The target was the ribosomal silencing factor RsfS from Pseudomonadota: MNTDQITAAVVEAIEDIKGQDIVVLDVSAQSSLFERMVIASADSTRQTKAIAHNVQEKLKEAGIPDQGIEGLASGEWVLLDLGSVIVHVMQPAVRQYYNLEALWSAAADQRSRRQSEA

The starting antibody Fv, numbered sequentially along each chain, was: VH: QVQLVQSGAEVKKPGSSVKVSCKASGGSSSSYAISWVRQAPGQGLEYLGEVILFVNYTNYNKKFKGRVTITADKSTSTAYMELSSLRSEDTAVYYCARGKAYISEDDDEREYWGQGTMVTVSS VL: DVVMTQSPLSLPVTLGQPASISCRSSQSLVSSSGTNYLNWFQQRPGQSPRRLIYKASNRESGVPDRFSGSGSGTDFTLKISRVEAEDVGVYYCMQQFYAPRTFGQGTKLEIK

In silico complex, binder last:
Amino acid sequence: MNTDQITAAVVEAIEDIKGQDIVVLDVSAQSSLFERMVIASADSTRQTKAIAHNVQEKLKEAGIPDQGIEGLASGEWVLLDLGSVIVHVMQPAVRQYYNLEALWSAAADQRSRRQSEA
Amino acid sequence: QVQLVQSGAEVKKPGSSVKVSCKASGGSSSSYAISWVRQAPGQGLEYLGEVILFVNYTNYNKKFKGRVTITADKSTSTAYMELSSLRSEDTAVYYCARGKAYISEDDDEREYWGQGTMVTVSS
Amino acid sequence: DVVMTQSPLSLPVTLGQPASISCRSSQSLVSSSGTNYLNWFQQRPGQSPRRLIYKASNRESGVPDRFSGSGSGTDFTLKISRVEAEDVGVYYCMQQFYAPRTFGQGTKLEIK
Repeated sequence: MNTDQITAAVVEAIEDIKGQDIVVLDVSAQSSLFERMVIASADSTRQTKAIAHNVQEKLKEAGIPDQGIEGLASGEWVLLDLGSVIVHVMQPAVRQYYNLEALWSAAADQRSRRQSEA
Repeated sequence: QVQLVQSGAEVKKPGSSVKVSCKASGGSSSSYAISWVRQAPGQGLEYLGEVILFVNYTNYNKKFKGRVTITADKSTSTAYMELSSLRSEDTAVYYCARGKAYISEDDDEREYWGQGTMVTVSS
Repeated sequence: DVVMTQSPLSLPVTLGQPASISCRSSQSLVSSSGTNYLNWFQQRPGQSPRRLIYKASNRESGVPDRFSGSGSGTDFTLKISRVEAEDVGVYYCMQQFYAPRTFGQGTKLEIK
């Protein structure tokens, strides 16, 4: 599976468990280690964990086992490493506080702007 | 239960750097964040930033961006705050604090504070 | 940054009487789920700060029930139903909804 196919499978697995506010960021310009970041929210730590587990299971069934998972014990912010795709499942307040979207989006926009100017 | 022990007081010259340590004992859960707050003599509290151990994520007050570096060593349960290019107005007590990295519906969250580290920048 | 404004800044109180401290935020601190990300801290003379109240109204474990927090959105209040000698110190509100965390100026509570 290529990065676009992995991303689509991740989004579907998040939606299966009613994950909310799904955002996909192209971060290939800022990182040589991965190409996509997927960010989603859940209303409870239990739902956050359930989403993360479903993503992990669905991608494993599709032949893409994760390379690591962090934060699963608390469920407030879970990071799942799928190689070219990094998945963040976060409680809404945690997501707003850390604002990963603005951090990565601003960097991506800045690099895209420079490339289009060239 | 959880105890945060900070490194000792420091006297520094302007333009130098200081690195304060904060070691947690009695609880080493990776779900906690270590945050840093300072208090100049007779003044209020000012937030510097935090590190979230289990995701290796740091978050800085942009007022100090470029001068503050916050790091952690999970194996020793120790966090560090380094402040560079010291000025006399950086004279303060520096505190570390430990609590849950996230605000959640879980209500048994407890917050712990270190004893404080006095940093004096003499001109 | 979110500005937190406390009132009053100095609060002399007679022992056994109630005390009330106001905190106003320049931005709303309530999430879509109705949670307010406002905390209250106490700093006794010569001591580290300690958290008294989190999420606007939840009392930290070990904090006496004479302390209570209320409010939502931009307006918050810390109340002490009957002030005791051990309550002397400086009280801070702090928001944890927008980075960076920001504190109010502090309210110095003194016994008359």

Every structure described here, and every gain, loss or tie in binding, was computed rather than measured.

Round 1 applied light R101N, and predicted binding stayed flat. Light Arg101, in CDR-L3, had rested against the target's helical Tyr97 and hydrogen-bonded to it, and the shorter, neutral asparagine did both as well. Heavy Tyr57 lost a hydrogen bond to the backbone of target Tyr98 at no evident cost. The starting design stayed in place.

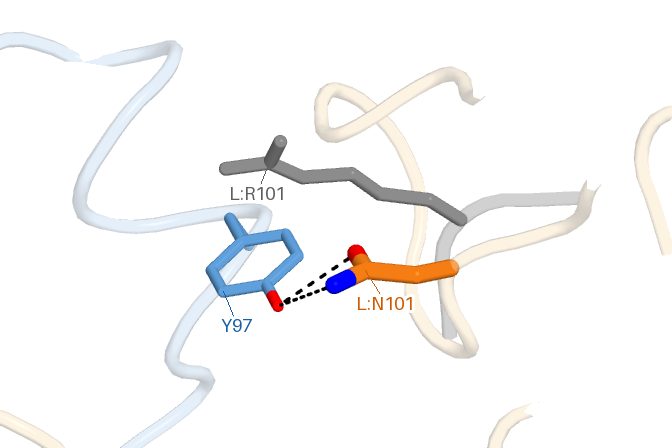
Light R101N beside target Tyr97, with the old side chain in gray, the new one in orange and the target in blue. Here and below, any dashes link polar atoms that lie close in one sampled model; the discussion ignores those that don't recur across predictions.

Round 2 engineered in heavy Y102P, and the target was predicted to find it a far tighter partner. The CDR-H3 tyrosine had lain against target Glu76, Val94 and Tyr98. Proline kept those neighbors, reached target Trp77 and made a backbone hydrogen bond to target Ser74. Its compact ring restricts the backbone, which may have held the loop in a shape suited to this largely nonpolar patch. This became the best design so far.

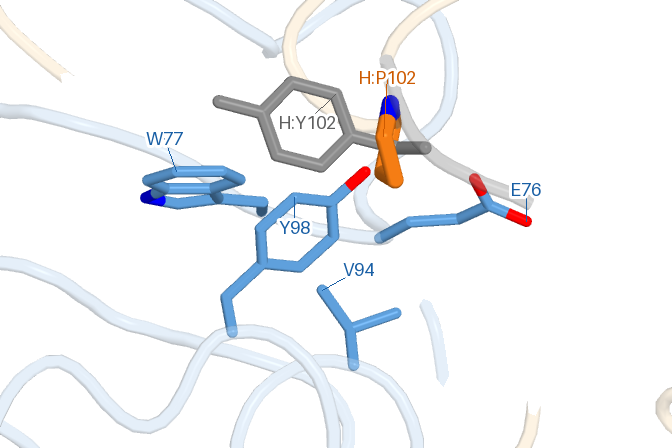
Heavy Y102P among target Glu76, Trp77, Val94 and Tyr98, with the old binder laid onto the new pose.

In round 3, light K55Y was expected to leave the strength of the complex unchanged. Light Lys55, in CDR-L2, had formed a salt bridge with target Glu76, which tyrosine only grazed. The bridge apparently added little, as often happens when water competes for charged groups. The swap was not kept.

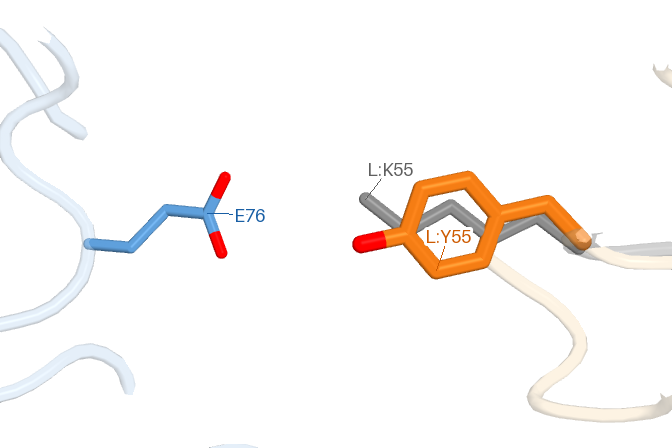
Light K55Y next to target Glu76.

For round 4, the model estimated that heavy E50V diminished binding. Heavy Glu50, in CDR-H2, had hydrogen-bonded to target Tyr97, whereas valine found no lasting contact. A short, nonpolar side chain probably lacked both the reach and the chemistry to engage that tyrosine, and the glutamate stayed.

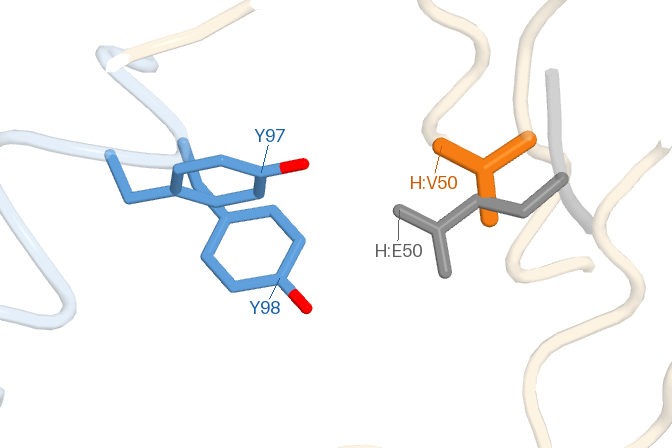
Heavy E50V with target Tyr97 and Tyr98.

With heavy Y57I in place in round 5, modelled binding was about the same as for the best design so far. This CDR-H2 position traded contacts with target Tyr98, Leu100 and Leu103 for one with Trp77, perhaps an even exchange of nonpolar surface. Heavy Glu50 gained contact with target Tyr98 but lost its hydrogen bond to Tyr97, so that bond alone may not explain round 4. Heavy Tyr57 was retained.

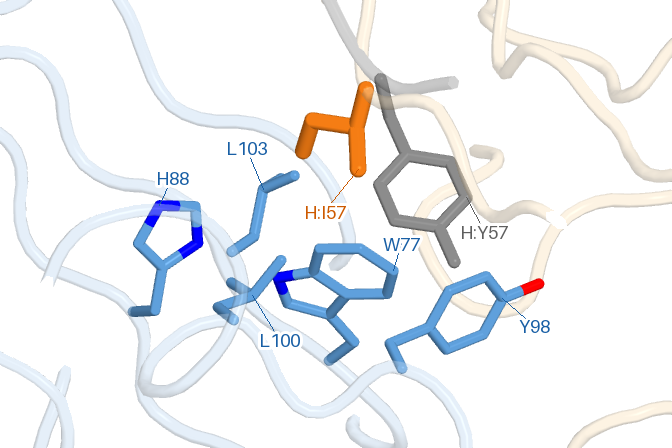
Heavy Y57I among target Trp77, His88, Tyr98, Leu100 and Leu103.

Round 6 combined heavy P102Q + heavy E105N + light S31L, which I'd call a big loser for predicted binding. Heavy Pro102 had sat against the target's aromatic patch, heavy Glu105 had hydrogen-bonded to the backbone of target Gly71, Leu72 and Ala73, and light Ser31 had skimmed target Ala93. The variant could not be placed reliably on the target, so its contacts were unknown and no single swap could be blamed. All were dropped.

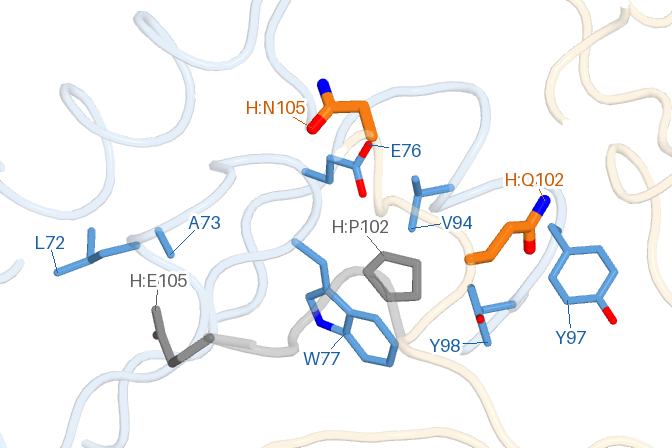
Heavy P102Q + heavy E105N, laid onto the earlier design's pose, near target Leu72, Ala73, Trp77 and Tyr98.

When heavy N56S was applied in round 7, computed binding held level. The CDR-H2 asparagine had no stable contact, and serine only brushed target Trp104. Exchanging small polar residues at the rim seemed to matter little, and the design stayed as it was.

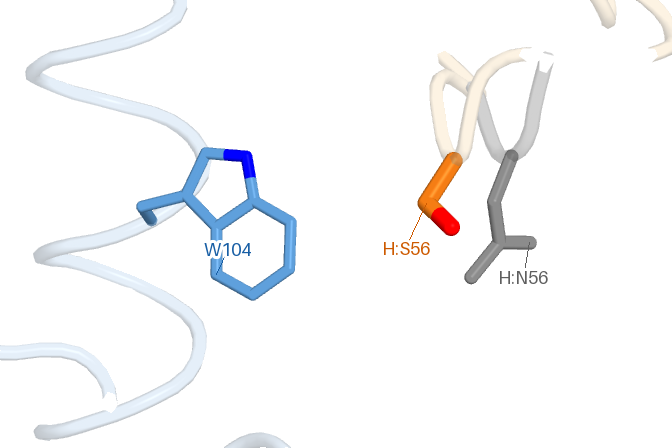
Heavy N56S near target Trp104.

Round 8 introduced light Q96T, and the antibody was predicted to become a tighter partner. The CDR-L3 glutamine had leaned on target Tyr97, which the shorter threonine hardly reached. Elsewhere, heavy Glu105 met target Glu70, while heavy Ile52 and Tyr57 let go of target Trp77 and Leu100, respectively. These contacts did not explain the gain, but the swap was carried forward.

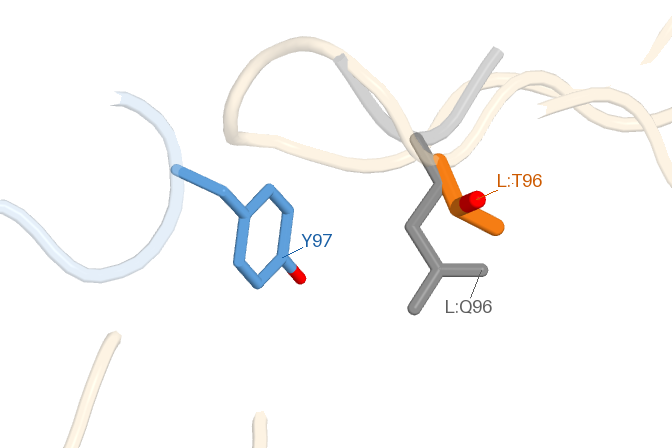
Light Q96T beside target Tyr97.

In round 9, heavy Y57F was expected to weaken the complex greatly. Phenylalanine kept tyrosine's contact with target Tyr98 and even added Leu100 and Leu103, though heavy Glu50 no longer pressed against target Tyr97. It was tempting to blame the missing hydroxyl, but isoleucine also lacked one and had been tolerated in an earlier background. The cause remained unclear, and the swap was discarded.

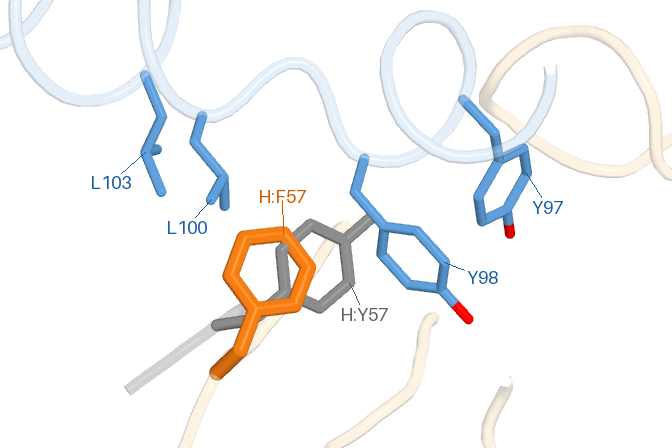
Heavy Y57F with target Tyr97, Tyr98, Leu100 and Leu103.

The model estimated that round 10's heavy P102W sharply reduced binding. Tryptophan preserved the backbone hydrogen bond to target Ser74 and most of proline's neighbors, losing Glu76. Farther away, heavy Ile103 left target Leu79, and hydrogen bonds broke between heavy Glu105 and target Ala73 and between light Phe97 and target Gln96. A bulky ring on a freer backbone plausibly disturbed the surrounding fit. Proline stayed.

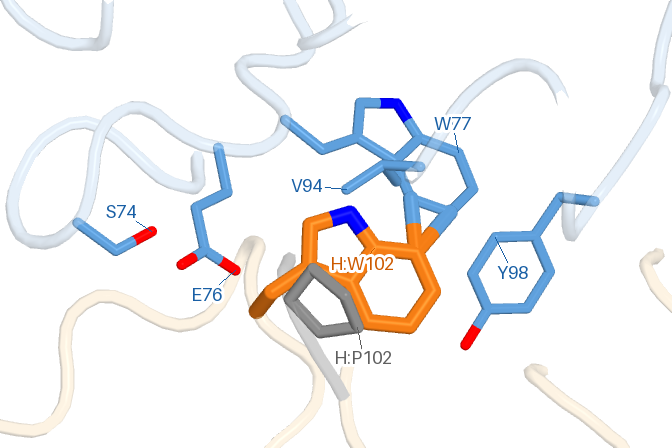
Heavy P102W among target Ser74, Glu76, Trp77, Val94 and Tyr98.

With heavy A33E + heavy F54L + heavy E105D in place in round 11, predicted binding was stronger than for the best design so far. In CDR-H1, heavy Glu33 hydrogen-bonded to target Tyr98, where alanine had made no steady contact. Heavy Leu54 touched target Glu70 as phenylalanine had. Heavy Asp105 kept the hydrogen bonds to the target backbone from Gly71 to Ala73 and settled against Ala73, though it remained near the like charge of target Glu70.

Heavy Ile52, Val55 and Tyr57 also picked up target Trp77, His88 and Leu100, respectively. The new hydrogen bond and broader packing could both have helped, but no swap was tested alone. They were carried forward together.

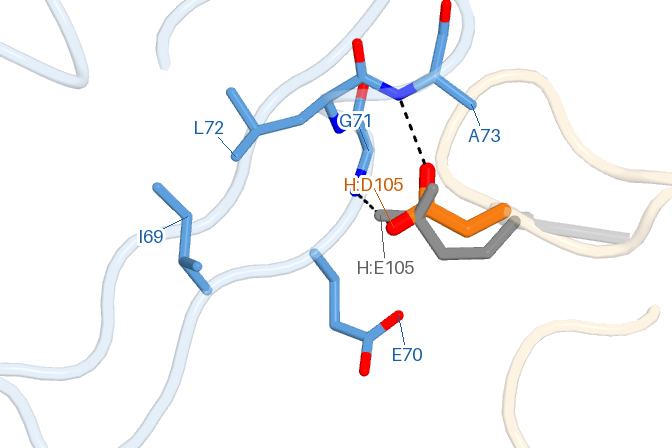
Heavy E105D alongside target Ile69, Glu70, Gly71, Leu72 and Ala73.

Round 12 brought heavy P102A + heavy I103V + light F97W, and on the predictions I'd call it a loser by a wide margin. Of proline's partners, heavy Ala102 kept only target Trp77. Heavy Val103 held its backbone bond to target Gly71 but fell short of Leu79. Light Trp97 lay against target Ala93 and Gln96 without phenylalanine's backbone hydrogen bond to the latter. Thinner CDR-H3 packing was a plausible cause, though the effects could not be separated. None was kept.

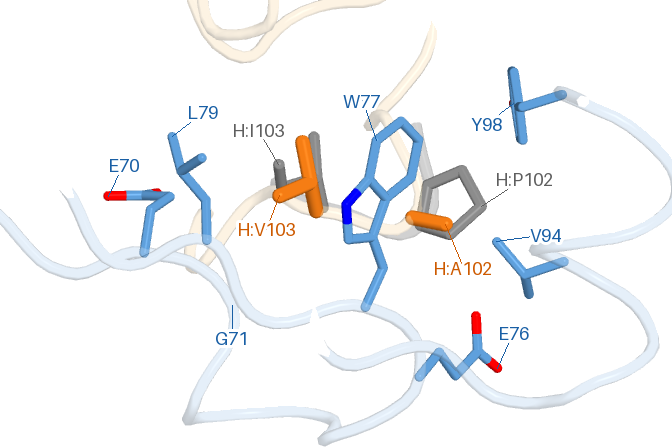
Heavy P102A + heavy I103V with target Gly71, Glu76, Trp77, Leu79, Val94 and Tyr98.

When round 13 applied heavy Y57F + heavy N59L + light R101D, computed binding fell steeply. Heavy Tyr57 had contacted target Tyr98 and Leu100, while target Tyr97 had been grazed by heavy Asn59 and hydrogen-bonded by light Arg101. No trustworthy arrangement emerged for the new complex. Heavy Y57F had already fared badly alone, so the charge reversal at light position 101 was not necessarily at fault. The set was left behind.

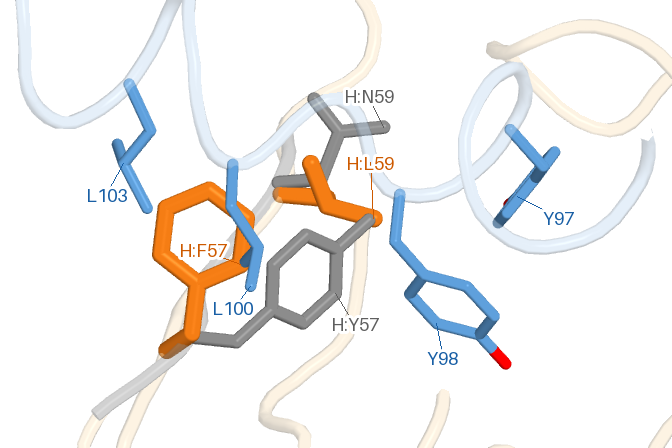
Heavy Y57F + heavy N59L, laid onto the earlier design's pose, near target Tyr97, Tyr98, Leu100 and Leu103.

Engineered with heavy N56T in round 14, the antibody was modelled as an essentially unchanged partner. Asparagine had made only glancing contact with target Leu103 and Trp104, whereas threonine, which carries a methyl group, nestled against Trp104. As with serine, this rim position seemed indifferent, and asparagine remained.

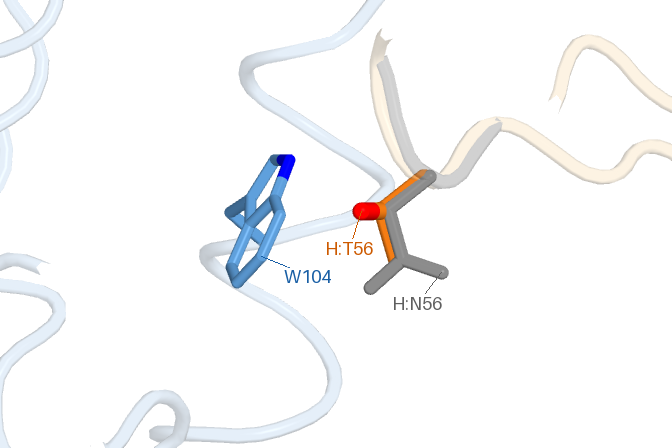
Heavy N56T near target Trp104.

Round 15's light K55Q was expected to leave the complex about as stable as before. Glutamine gave up lysine's salt bridge to target Glu76 and found no steady partner. Together with round 3, this suggested that the charge pair was dispensable. The swap was not adopted.

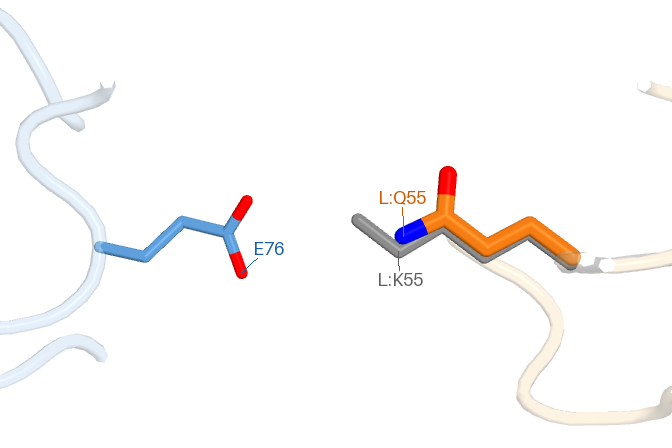
Light K55Q next to target Glu76.

In round 16, the model estimated that light R101K did not appreciably change binding. Lysine kept the positive charge and still lay along target Tyr97, but lost arginine's hydrogen bond to it. That bond appeared optional, just as the charge had in round 1. Arginine stayed.

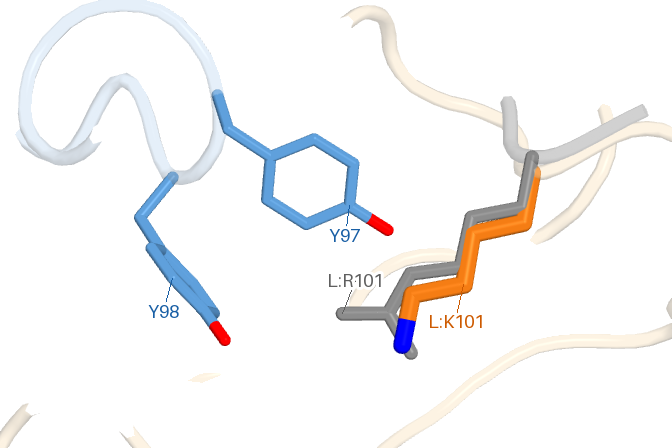
Light R101K with target Tyr97 and Tyr98.

With heavy N59H in place in round 17, predicted binding roughly matched the best design so far. The CDR-H2 asparagine had only just reached target Tyr97, and histidine made no consistent contact, so there was probably little to lose. Heavy Leu54 gained contact with target Leu79 without clear benefit, and the swap was set aside.

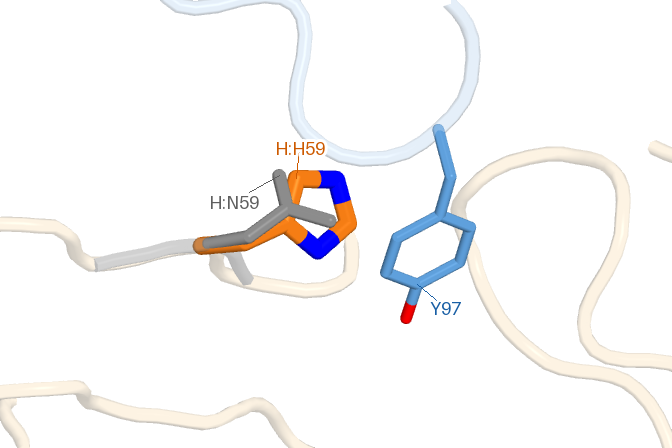
Heavy N59H near target Tyr97.

The best design overall came from round 11 and carried heavy A33E + heavy F54L + heavy Y102P + heavy E105D + light Q96T. It had a confidently modelled interface and was predicted to bind far better than the start.

Its sequence was: VH: QVQLVQSGAEVKKPGSSVKVSCKASGGSSSSYEISWVRQAPGQGLEYLGEVILLVNYTNYNKKFKGRVTITADKSTSTAYMELSSLRSEDTAVYYCARGKAPISDDDDEREYWGQGTMVTVSS VL: DVVMTQSPLSLPVTLGQPASISCRSSQSLVSSSGTNYLNWFQQRPGQSPRRLIYKASNRESGVPDRFSGSGSGTDFTLKISRVEAEDVGVYYCMQTFYAPRTFGQGTKLEIK

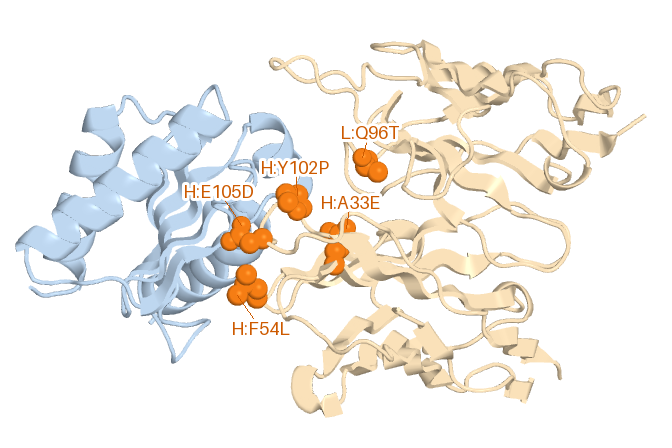
The whole final complex, with the target in pale blue, the binder in pale orange and the side chains that differ from the start as orange spheres.

The predictions favored a binder that covered the target's Trp77, Val94, Tyr97 and Tyr98 while hydrogen-bonding to its loop from Gly71 to Ser74. The clearest preference was for compact, rigid proline at heavy position 102, which far outperformed tyrosine and tryptophan. Beside it, the best design used nonpolar heavy Ile103 to span target Trp77 and Leu79, and acidic heavy Asp105 to engage the loop's backbone, though neither was tested alone.

Around the target's tyrosines, the favored design mixed polar and aromatic partners. Heavy Glu50 hydrogen-bonded to target Tyr97 and heavy Glu33 to target Tyr98, while heavy Tyr57 covered target Tyr98 and Leu100, and light Phe97 met target Ala93 and Gln96. Threonine was preferred to glutamine at light position 96, for reasons the contacts did not reveal.

Heavy positions 56 and 59 and light positions 55 and 101 tolerated the single swaps tried but offered no predicted gain. The changes to avoid, by these estimates, were a large aromatic at heavy position 102, valine at heavy position 50, phenylalanine at heavy position 57, and the combinations that replaced the proline along with its CDR-H3 neighbors.